# Replacements in an antibody Fv directed at a STAS protein

The target was the sulfate transporter/antisigma-factor antagonist STAS from Spirochaetales.

Target sequence: MTKQQQTSINDLTINLEWKGSLSIEHARGLHQDLLEAFTKHQTIYLDLSNVTDMDSSIIQLICAAIKEAPTQKKAFHLTGTLQTLLQTKLKRYGFIMKETSIAEELEKQWSMQNQGSL

Starting Fv, with each chain numbered sequentially: VH: EVQLQQSGPGLVKPSQTLSLTCAISGDSIDSGGHYWNWIRQSPSRGLEWLGRTFVFLPVMNDYAVSVKSRITINPDTSKNQFSLQLNSVTPEDTAVYYCARQGDFLGSDDDIFGFDVWGQGTMVTVSS VL: QAVVTQPASVSGSPGQSITISCTGTSSDIGEDMPVSWYQQHPGKAPKLIIYEDSKRPSGISYRFSGSKSGNTASLTISGLQAEDEANYYCSSIGFVVSFGGGTKVTVL

Folding the sequences together gives this model.
């Protein structure tokens, strides 16, 4: 089981680091981590640098967090550099529309997609 | 065996809201393994994807740009159903409407990345 | 929305092989984008016959095969039979779903 980490930068800001191959088996725990982060902080960073793979449950969970932030008047940002294998999979299944190597560019593309919230 | 059963009226007046329901048997709408879609078909447009809902922890919807301002898809987990509402219809919305299950790309050998189960279709005519 | 192009019609005689093309841009039907194919007889719902370019669901005749090269996916029906007369649609799936315009297959 892939272990996720978090580092509180200060009382209002947290950095979540997700890693490994993330899928539906992880989604409940990651959902709870996001809900807790939104409850306790004003700014949430999610570092994707060490994520090797994800499925729709994880993609949609991240999209939900992106949409949740403005409704709570909080900040949520993807950080890090996407691994090549993850980029390839996201492009293959239509979740990247153009070349995307940094998570901030992924966030921009995904913020224009779907509707919903955490 | 998974089955999708559609219901809803076949005649809608212009400017009103088209409402259809898709009931799921043999699978759970919130299993997290599938998307639940609405697709319509007319002679002039062929098959046209309208949108979908993904129901696992958060509910997330994707809508086609052409209908995004008028469409709502609502899952109902307690009834194992999902609905289509299309507002402000015109005769151009006359079509056969289908619901369809879509597999995901989870990496299982049993995963089908496509529309593997379809409802029976509902002919909806928009006319005065 | 993505644009995916199919020929309007294709015909063949019983026993022949026919091929239907499905062409888009690299962002619609690229080497990496999986394509699915659907058969639809009059008055019936579409039926999935090929997914992920070339995979066949259980219960689909081996006479149906799919392939993809560059930005073009192809569906081949070998040993053409009368019941193959139908409309055929390709599709690509991502955040946005696109269908081709459909190809009517006529068995002569």
């Amino acid at each position: 089981m892939t272990k996720q980490q978090q580092t509180s930068i200060n009382d209002l800001t947290i950095n979540l680091e997700w890693k490994g191959s993330l899928s539906i088996e992880h989604a409940r725990g990651l959902h709870q981590d996001l809900l807790e982060a939104f409850t306790k902080h004003q700014t949430i960073y999610l570092d994707l640098s060490n994520v090797t793979d994800m499925d729709s449950s994880i993609i949609q969970l991240i999209c939900a967090a992106i949409k949740e932030a403005p409704t709570q008047k909080k900040a949520f940002h993807l950080t890090g550099t996407l691994q090549t294998l993850l980029q390839t999979k996201l492009k293959r299944y239509g979740f990247i529309m153009k070349e995307t190597s940094i998570a901030e560019e992924l966030e921009k593309q995904w913020s224009m997609q779907n509707q919903g919230s955490l | 065996e998974v089955q999708l059963q559609q219901s809803g009226p076949g005649l809608v007046k212009p400017s009103q809201t088209l409402s259809l329901t898709c009931a799921i048997s043999g699978d759970s709408i919130d299993s997290g393994g599938h998307y639940w879609n609405w697709i319509r078909q007319s002679p002039s447009r062929g098959l046209e994807w309208l949108g979908r809902t993904f129901v696992f922890l958060p509910v997330m919807n994707d809508y086609a740009v052409s209908v995004k301002s008028r469409i709502t898809i609502n899952p109902d987990t307690s009834k194992n159903q999902f609905s289509l509402q299309l507002n402000s219809v015109t005769p151009e919305d006359t079509a056969v409407y289908y619901c369809a299950r879509q597999g995901d790309f989870l990496g299982s050998d049993d995963d089908i990345f496509g529309f593997d189960v379809w409802g029976q279709g509902t002919m909806v005519t928009v006319s005065s | 929305q993505a644009v995916v192009t199919q020929p309007a019609s294709v015909s063949g005689s019983p026993g022949q092989s026919i091929t239907i093309s499905c062409t888009g841009t690299s962002s619609d039907i690229g080497e990496d984008m999986p394509v699915s194919w659907y058969q639809q007889h009059p008055g019936k719902a579409p039926k999935l016959i090929i997914y992920e370019d070339s995979k066949r669901p259980s219960g689909i005749s081996y006479r149906f095969s799919g392939s993809k090269s560059g930005n073009t996916a192809s569906l081949t029906i070998s040993g053409l039979q009368a019941e193959d007369e139908a409309n055929y649609y390709c599709s690509s799936i991502g955040f946005v779903v696109s269908f081709g315009g459909g190809t009517k297959v006529t068995v002569l």

All structures and binding outcomes described here came from computation, and none was measured.

1. VH Y35N with VL F95D gave a large predicted loss against the starting design. VH Tyr35 had hydrogen-bonded to target Ser56 and Gln60, while VL Phe95 had rested against target Phe95, Trp110 and Gln113 and made a backbone hydrogen bond with target Gly94. The mutant adopted a different pose, in which VH Asn35 bonded to the backbone of target Tyr93 and VL Asp95 found no stable partner. A carboxylate probably suited the aromatic patch poorly, although either replacement could have caused the shift.

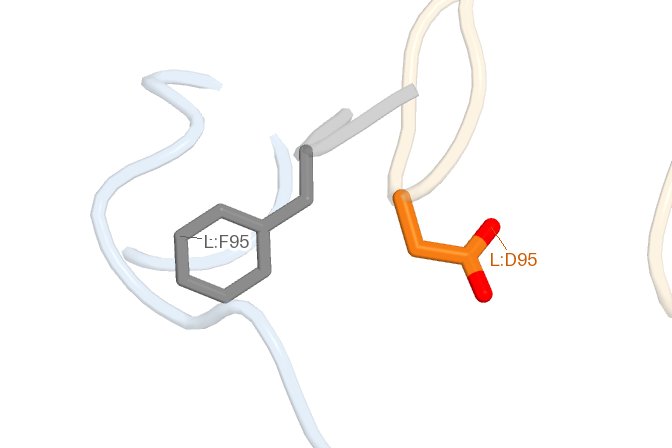
VL F95D, with the old binder laid onto the new pose, the old side chain gray and the new orange; target residues, blue in close-ups, are too distant to be drawn here. Each close-up shows one of several predicted models, with close polar atoms joined by dashes; the text counts only contacts that most of the models share.

2. Predicted affinity was much lower with VH R52F, VH F56K and VL F95L. Previously, VH Arg52 had grazed target Phe95, VH Phe56 had covered target Ile24 and Ala27, and VL Phe95 had occupied the aromatic patch. The mutant could not be placed reliably, so its contacts were unknown. Putting a charge on a nonpolar surface and removing the VL ring were both plausible costs.

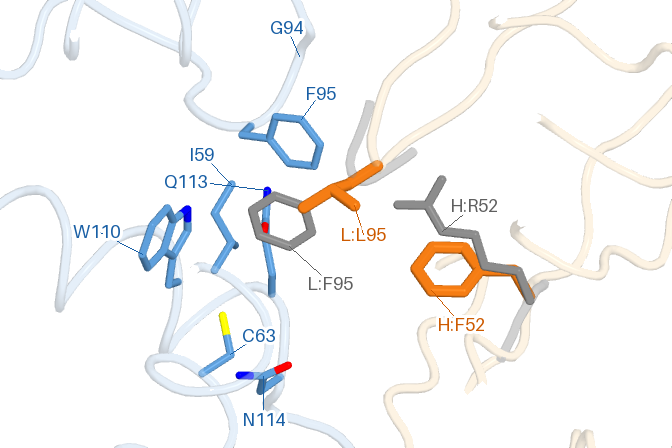
VL F95L and VH R52F, with target Ile59, Cys63, Phe95, Trp110 and Asn114.

3. VH G32L made the modelled interaction much weaker. Leucine packed against target Ile24, which glycine had only brushed, but VH Phe54, Leu57 and Pro58 lost their respective contacts with target Ser56, Ala27 and Leu61. The added bulk in CDR-H1 apparently bought a local contact at the price of unseating CDR-H2.

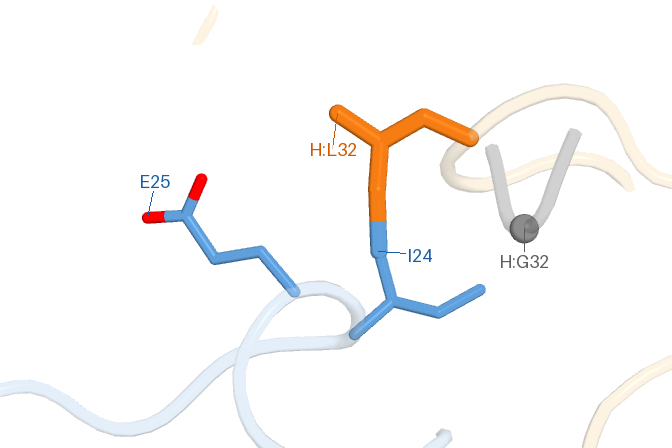
VH G32L beside target Ile24 and Glu25, with the old binder laid onto the new pose.

4. A large predicted loss followed VH L57F. Leucine had lain along the target helix bearing Ala27, Arg28 and His31, whereas phenylalanine kept only His31. New contacts formed elsewhere, but VH Tyr35 lost its hydrogen bond to target Gln60, and VH Pro58 and Met60 parted from target Leu61 and Cys63. Both side chains are hydrophobic, so the problem was probably the size and shape of the ring.

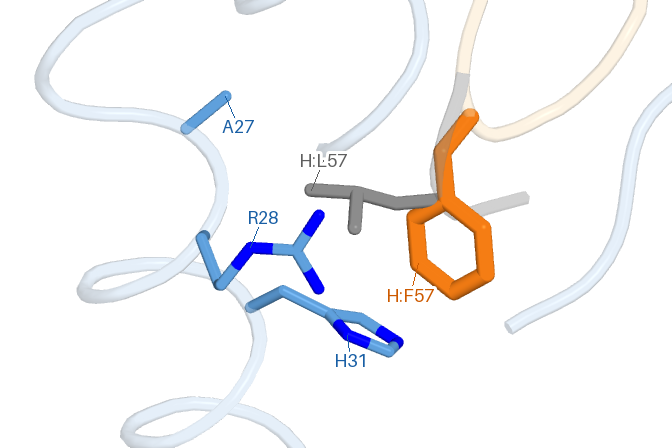
VH L57F with target Ala27, Arg28 and His31.

5. VH D111G left predicted affinity essentially unchanged. Neither aspartate nor glycine at this CDR-H3 position had a persistent contact with the target. VH Phe56 gained packing against target Ser57, and VL Glu52 against target Tyr93, without evident benefit. The replacement was not kept.

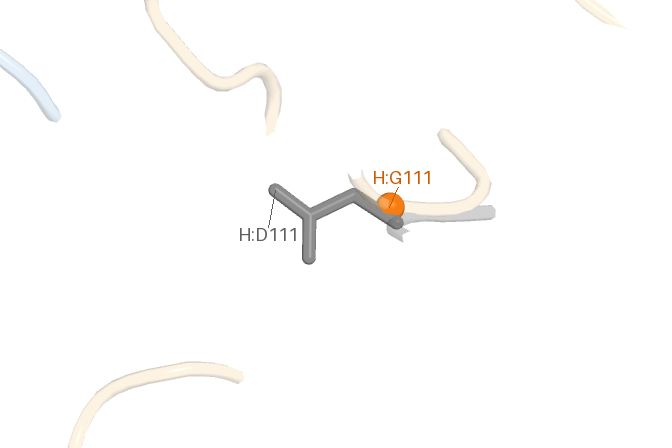
VH D111G, with no target residue near enough to be drawn.

6. With VH D104Y, the modelled interaction got weaker. Aspartate had hydrogen-bonded to both the side chain and the backbone of target Ser56. Tyrosine bonded to that serine through its own backbone and added packing against target Phe95, while VH Tyr35 lost its bond to the serine. The small polar network seemed to be worth more than the added ring, even with a new salt bridge between VL Asp32 and target Lys91.

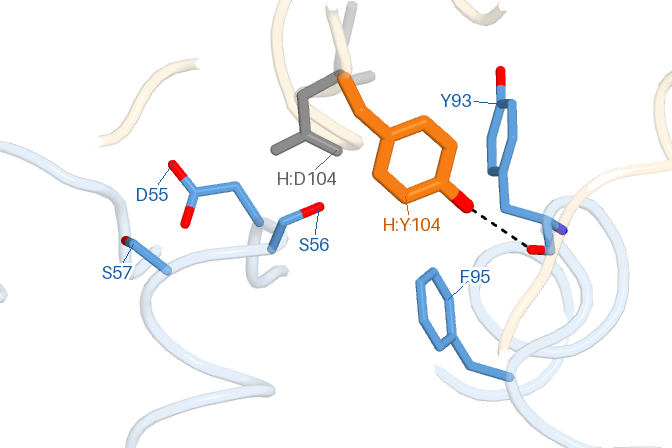
VH D104Y with target Asp55, Ser56, Ser57, Tyr93 and Phe95.

7. VH G32A with VH Y35F lowered predicted affinity. VH Phe35 still lay against target Ser56 and Gln60 but had no hydroxyl to bond with them. VH Ala32 packed against target Ile24 and, as in mutant 3, CDR-H2 lost contacts, here with target Ser56 and His31. Either replacement could have been responsible, and the starting design remained the running best.

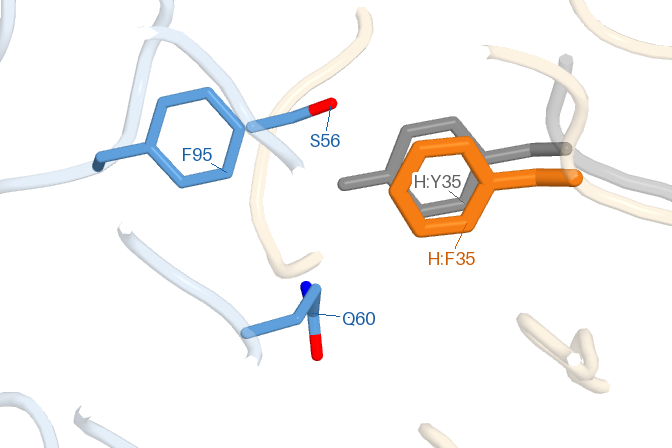
VH Y35F with target Ser56, Gln60 and Phe95.

8. The VL replacements D32Y, P34L and I93S produced a predicted gain. VL Asp32 had contacted target Arg92 and bonded to it through its backbone, whereas tyrosine lay against target Lys91. VL Leu34 kept proline's packing against target Arg92 and Tyr93 and added a backbone-to-backbone hydrogen bond with the arginine, plausibly using the amide hydrogen that proline lacks. VL Ser93, like the isoleucine before it, made only marginal contact. Elsewhere, VL Glu52 met target Tyr93 and VL Phe95 reached target Ile59. The individual contributions were not resolved, and all three replacements entered the running best.

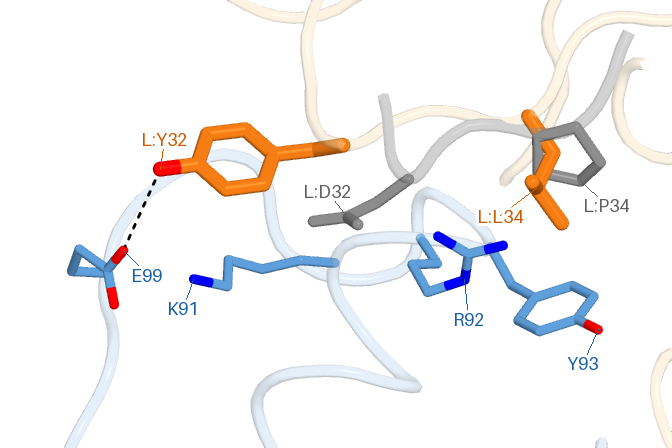
VL D32Y and P34L with target Lys91, Arg92, Tyr93 and Glu99.

9. VL E52M weakened the modelled interaction. In the running best, glutamate both packed against target Tyr93 and hydrogen-bonded to it, but methionine hardly reached it. VH Asp104 also lost its bond to the backbone of target Ser56, while VL Met33 gained contact with target Met97. This side of the target tyrosine appeared to prefer a good hydrogen-bond acceptor to a nonpolar neighbour.

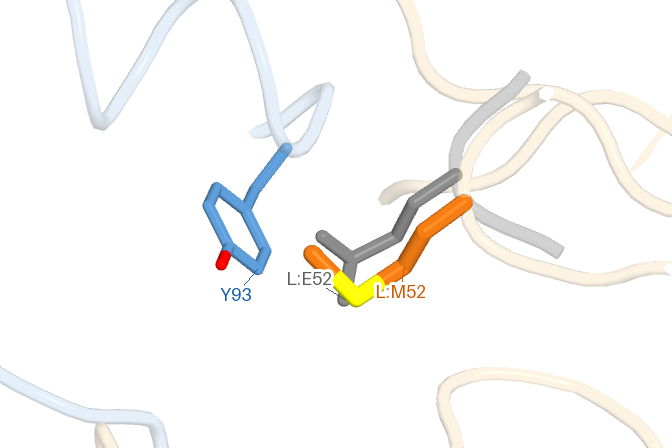
VL E52M with target Tyr93.

10. Predicted affinity was lower after VH G33A, VL L34Y and VL G94D. VL Tyr34 reproduced the contacts of leucine, and VH Ala33 and VL Asp94 stayed at the fringe of the interface. The clearer changes were indirect: VL Phe95 lost target Ile59 and Cys63, and VL Lys68 came close to the similarly charged target Arg92. Poorer packing and repulsion may have explained the result, but neither could be traced to one replacement.

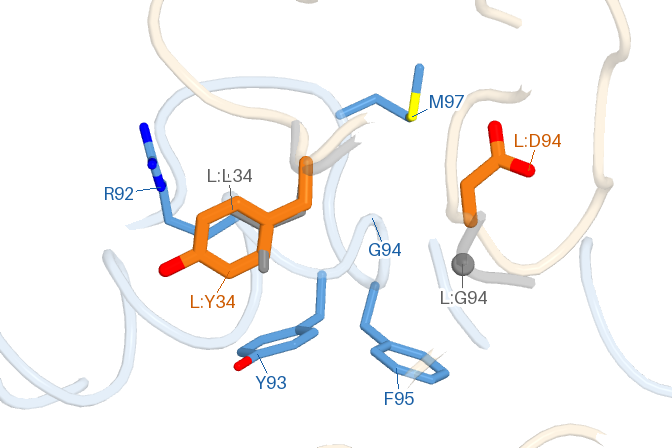
VL L34Y and G94D with target Arg92, Tyr93, Gly94, Phe95 and Met97.

11. VH F56Y and VH F113Y together made the modelled interaction stronger. Each added a hydroxyl while preserving the ring's packing, VH Tyr56 against target Ile24 and Ala27, and VH Tyr113 against target Tyr93. VH Tyr113 also formed a hydrogen bond to the backbone of that target tyrosine. This bond was a likely contributor, although neither replacement was tested alone. Both were carried into the running best.

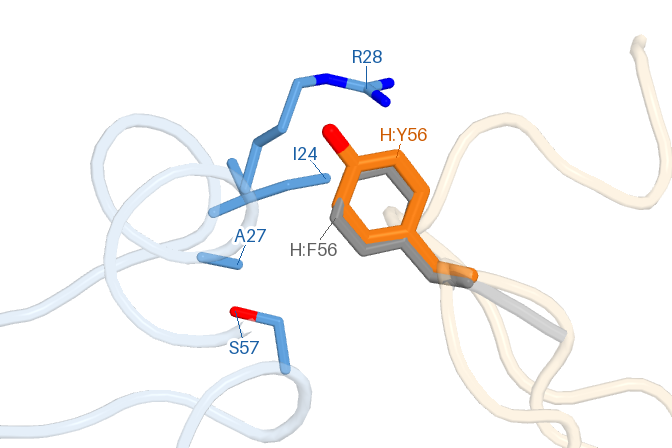
VH F56Y with target Ile24, Ala27, Arg28 and Ser57.

12. Combining VH L57G, P58E and N61D brought a large predicted loss. VH Gly57 gave up leucine's contacts with target Ala27, Arg28 and His31. VH Glu58 only skimmed the surface, where proline had fitted against target Leu61, Ala64 and Leu118. VH Asp61 lacked the former backbone hydrogen bond with target Gln115, and the unchanged VH Met60 lost part of its packing. Trading nonpolar side chains for flexibility and charge probably loosened this whole stretch of CDR-H2.

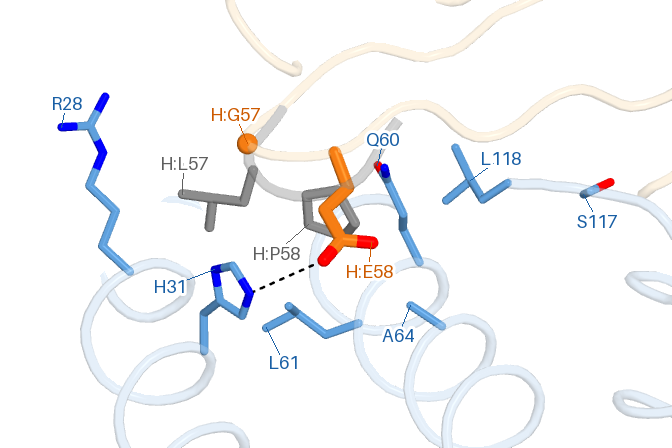
VH P58E and L57G with target Arg28, His31, Leu61, Ala64 and Leu118.

13. The modelled interaction got much weaker with VL Y32D and VL F95L. The restored VL Asp32 only grazed target Lys91 and Arg92. VL Leu95 retained a faint contact with target Gly94, but lost the backbone bond there and all of the ring's packing against target Ile59, Cys63, Phe95, Trp110 and Gln113. The hydrogen bonds from VH Tyr35 to target Gln60 and from VL Glu52 to target Tyr93 also disappeared. Together with mutants 1 and 2, this suggested that VL Phe95 was an anchor, though it was never replaced alone.

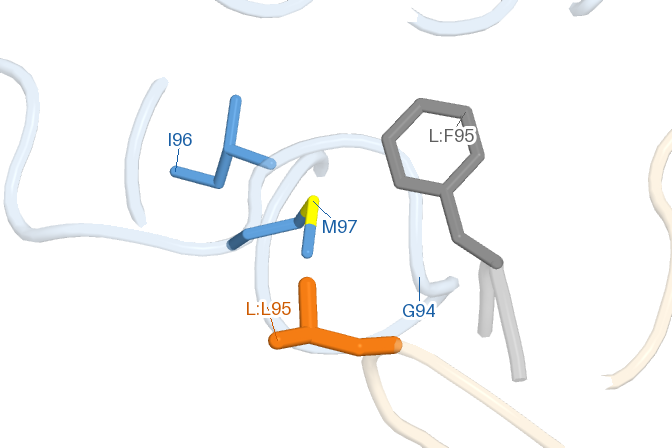
VL F95L with target Gly94, Ile96 and Met97, the old binder laid onto the new pose.

14. VH R52H, VL Y32H and VL G94K resulted in lower predicted affinity. VL Lys94 packed against target Phe95, which glycine had scarcely reached, and VH Asp62 gained contacts with target Asn114. VH position 52 stayed peripheral. However, VL His32 lost tyrosine's packing against target Lys91, VL Phe95 left target Ile59, and VH Phe105 lost a backbone hydrogen bond to target Lys89. These losses apparently outweighed the additions.

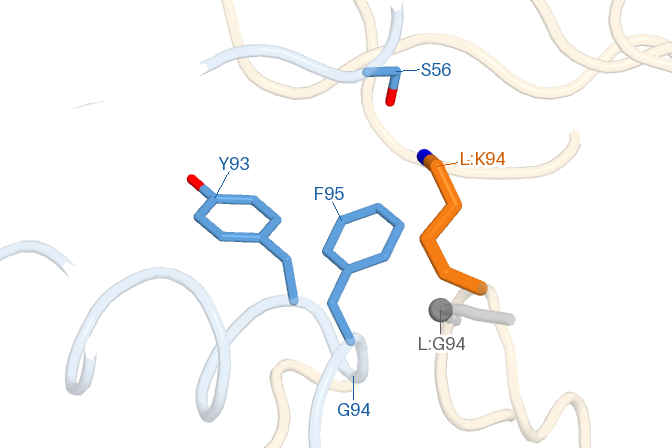
VL G94K with target Ser56, Tyr93, Gly94 and Phe95.

15. Predicted affinity was higher with VH P58V, which joined the running best. Valine kept proline's contacts with target Ala64 and Leu118 but not with Leu61, and the backbone bond from VH Phe105 to target Lys89 was lost. The contacts therefore did not explain the result. Release from proline's backbone constraint was one possibility.

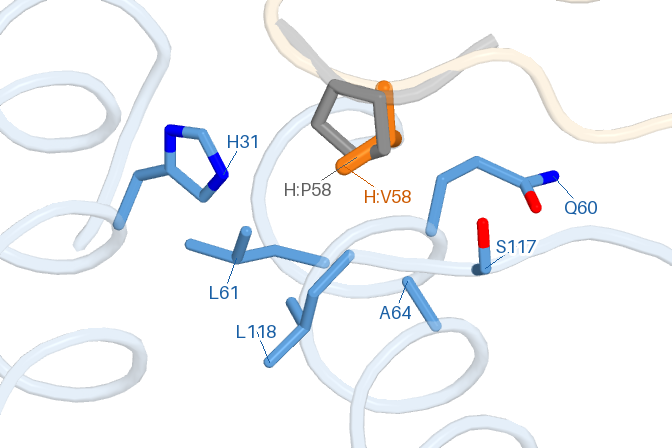
VH P58V with target His31, Gln60, Leu61, Ala64 and Leu118.

Mutant 15 was the best design overall, with much higher predicted affinity than the start and a confidently modelled interface. It carried VH F56Y, P58V and F113Y, together with VL D32Y, P34L and I93S.

Final sequence: VH: EVQLQQSGPGLVKPSQTLSLTCAISGDSIDSGGHYWNWIRQSPSRGLEWLGRTFVYLVVMNDYAVSVKSRITINPDTSKNQFSLQLNSVTPEDTAVYYCARQGDFLGSDDDIYGFDVWGQGTMVTVSS VL: QAVVTQPASVSGSPGQSITISCTGTSSDIGEYMLVSWYQQHPGKAPKLIIYEDSKRPSGISYRFSGSKSGNTASLTISGLQAEDEANYYCSSSGFVVSFGGGTKVTVL

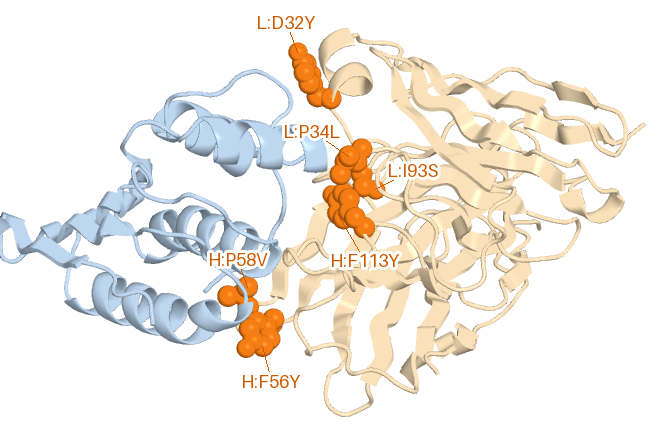
The final complex, with the target pale blue, the binder pale orange and the side chains that differ from the start as orange spheres.

The predictions favored a binder that met target Ser56 and Gln60 with hydrogen-bonding side chains, VH Tyr35 for both and VH Asp104 for the serine. Beside this polar site they favored an aromatic ring at VL 95, set against target Ile59, Cys63, Phe95 and Trp110. Target Tyr93 was best surrounded by both packing and polar partners, including an acceptor at VL 52. Tyrosines at VH 56, VH 113 and VL 32, and leucine with its backbone amide at VL 34, were also favored, though only as parts of combinations. Along the target helices, CDR-H2 fared best with moderately sized aliphatic residues, leucine at VH 57 and valine at VH 58. VH Phe54, Met60 and Phe105 supplied broad packing but were never varied.

The predictions argued against added bulk at VH 32, a ring at VH 57 or 104, and a nonpolar side chain at VL 52. In combinations, they also disfavored removing the hydroxyl at VH 35 or the ring at VL 95, and placing charges on nonpolar patches. New contacts tended to accompany a predicted gain only when the central hydrogen bonds and aromatic packing stayed in place.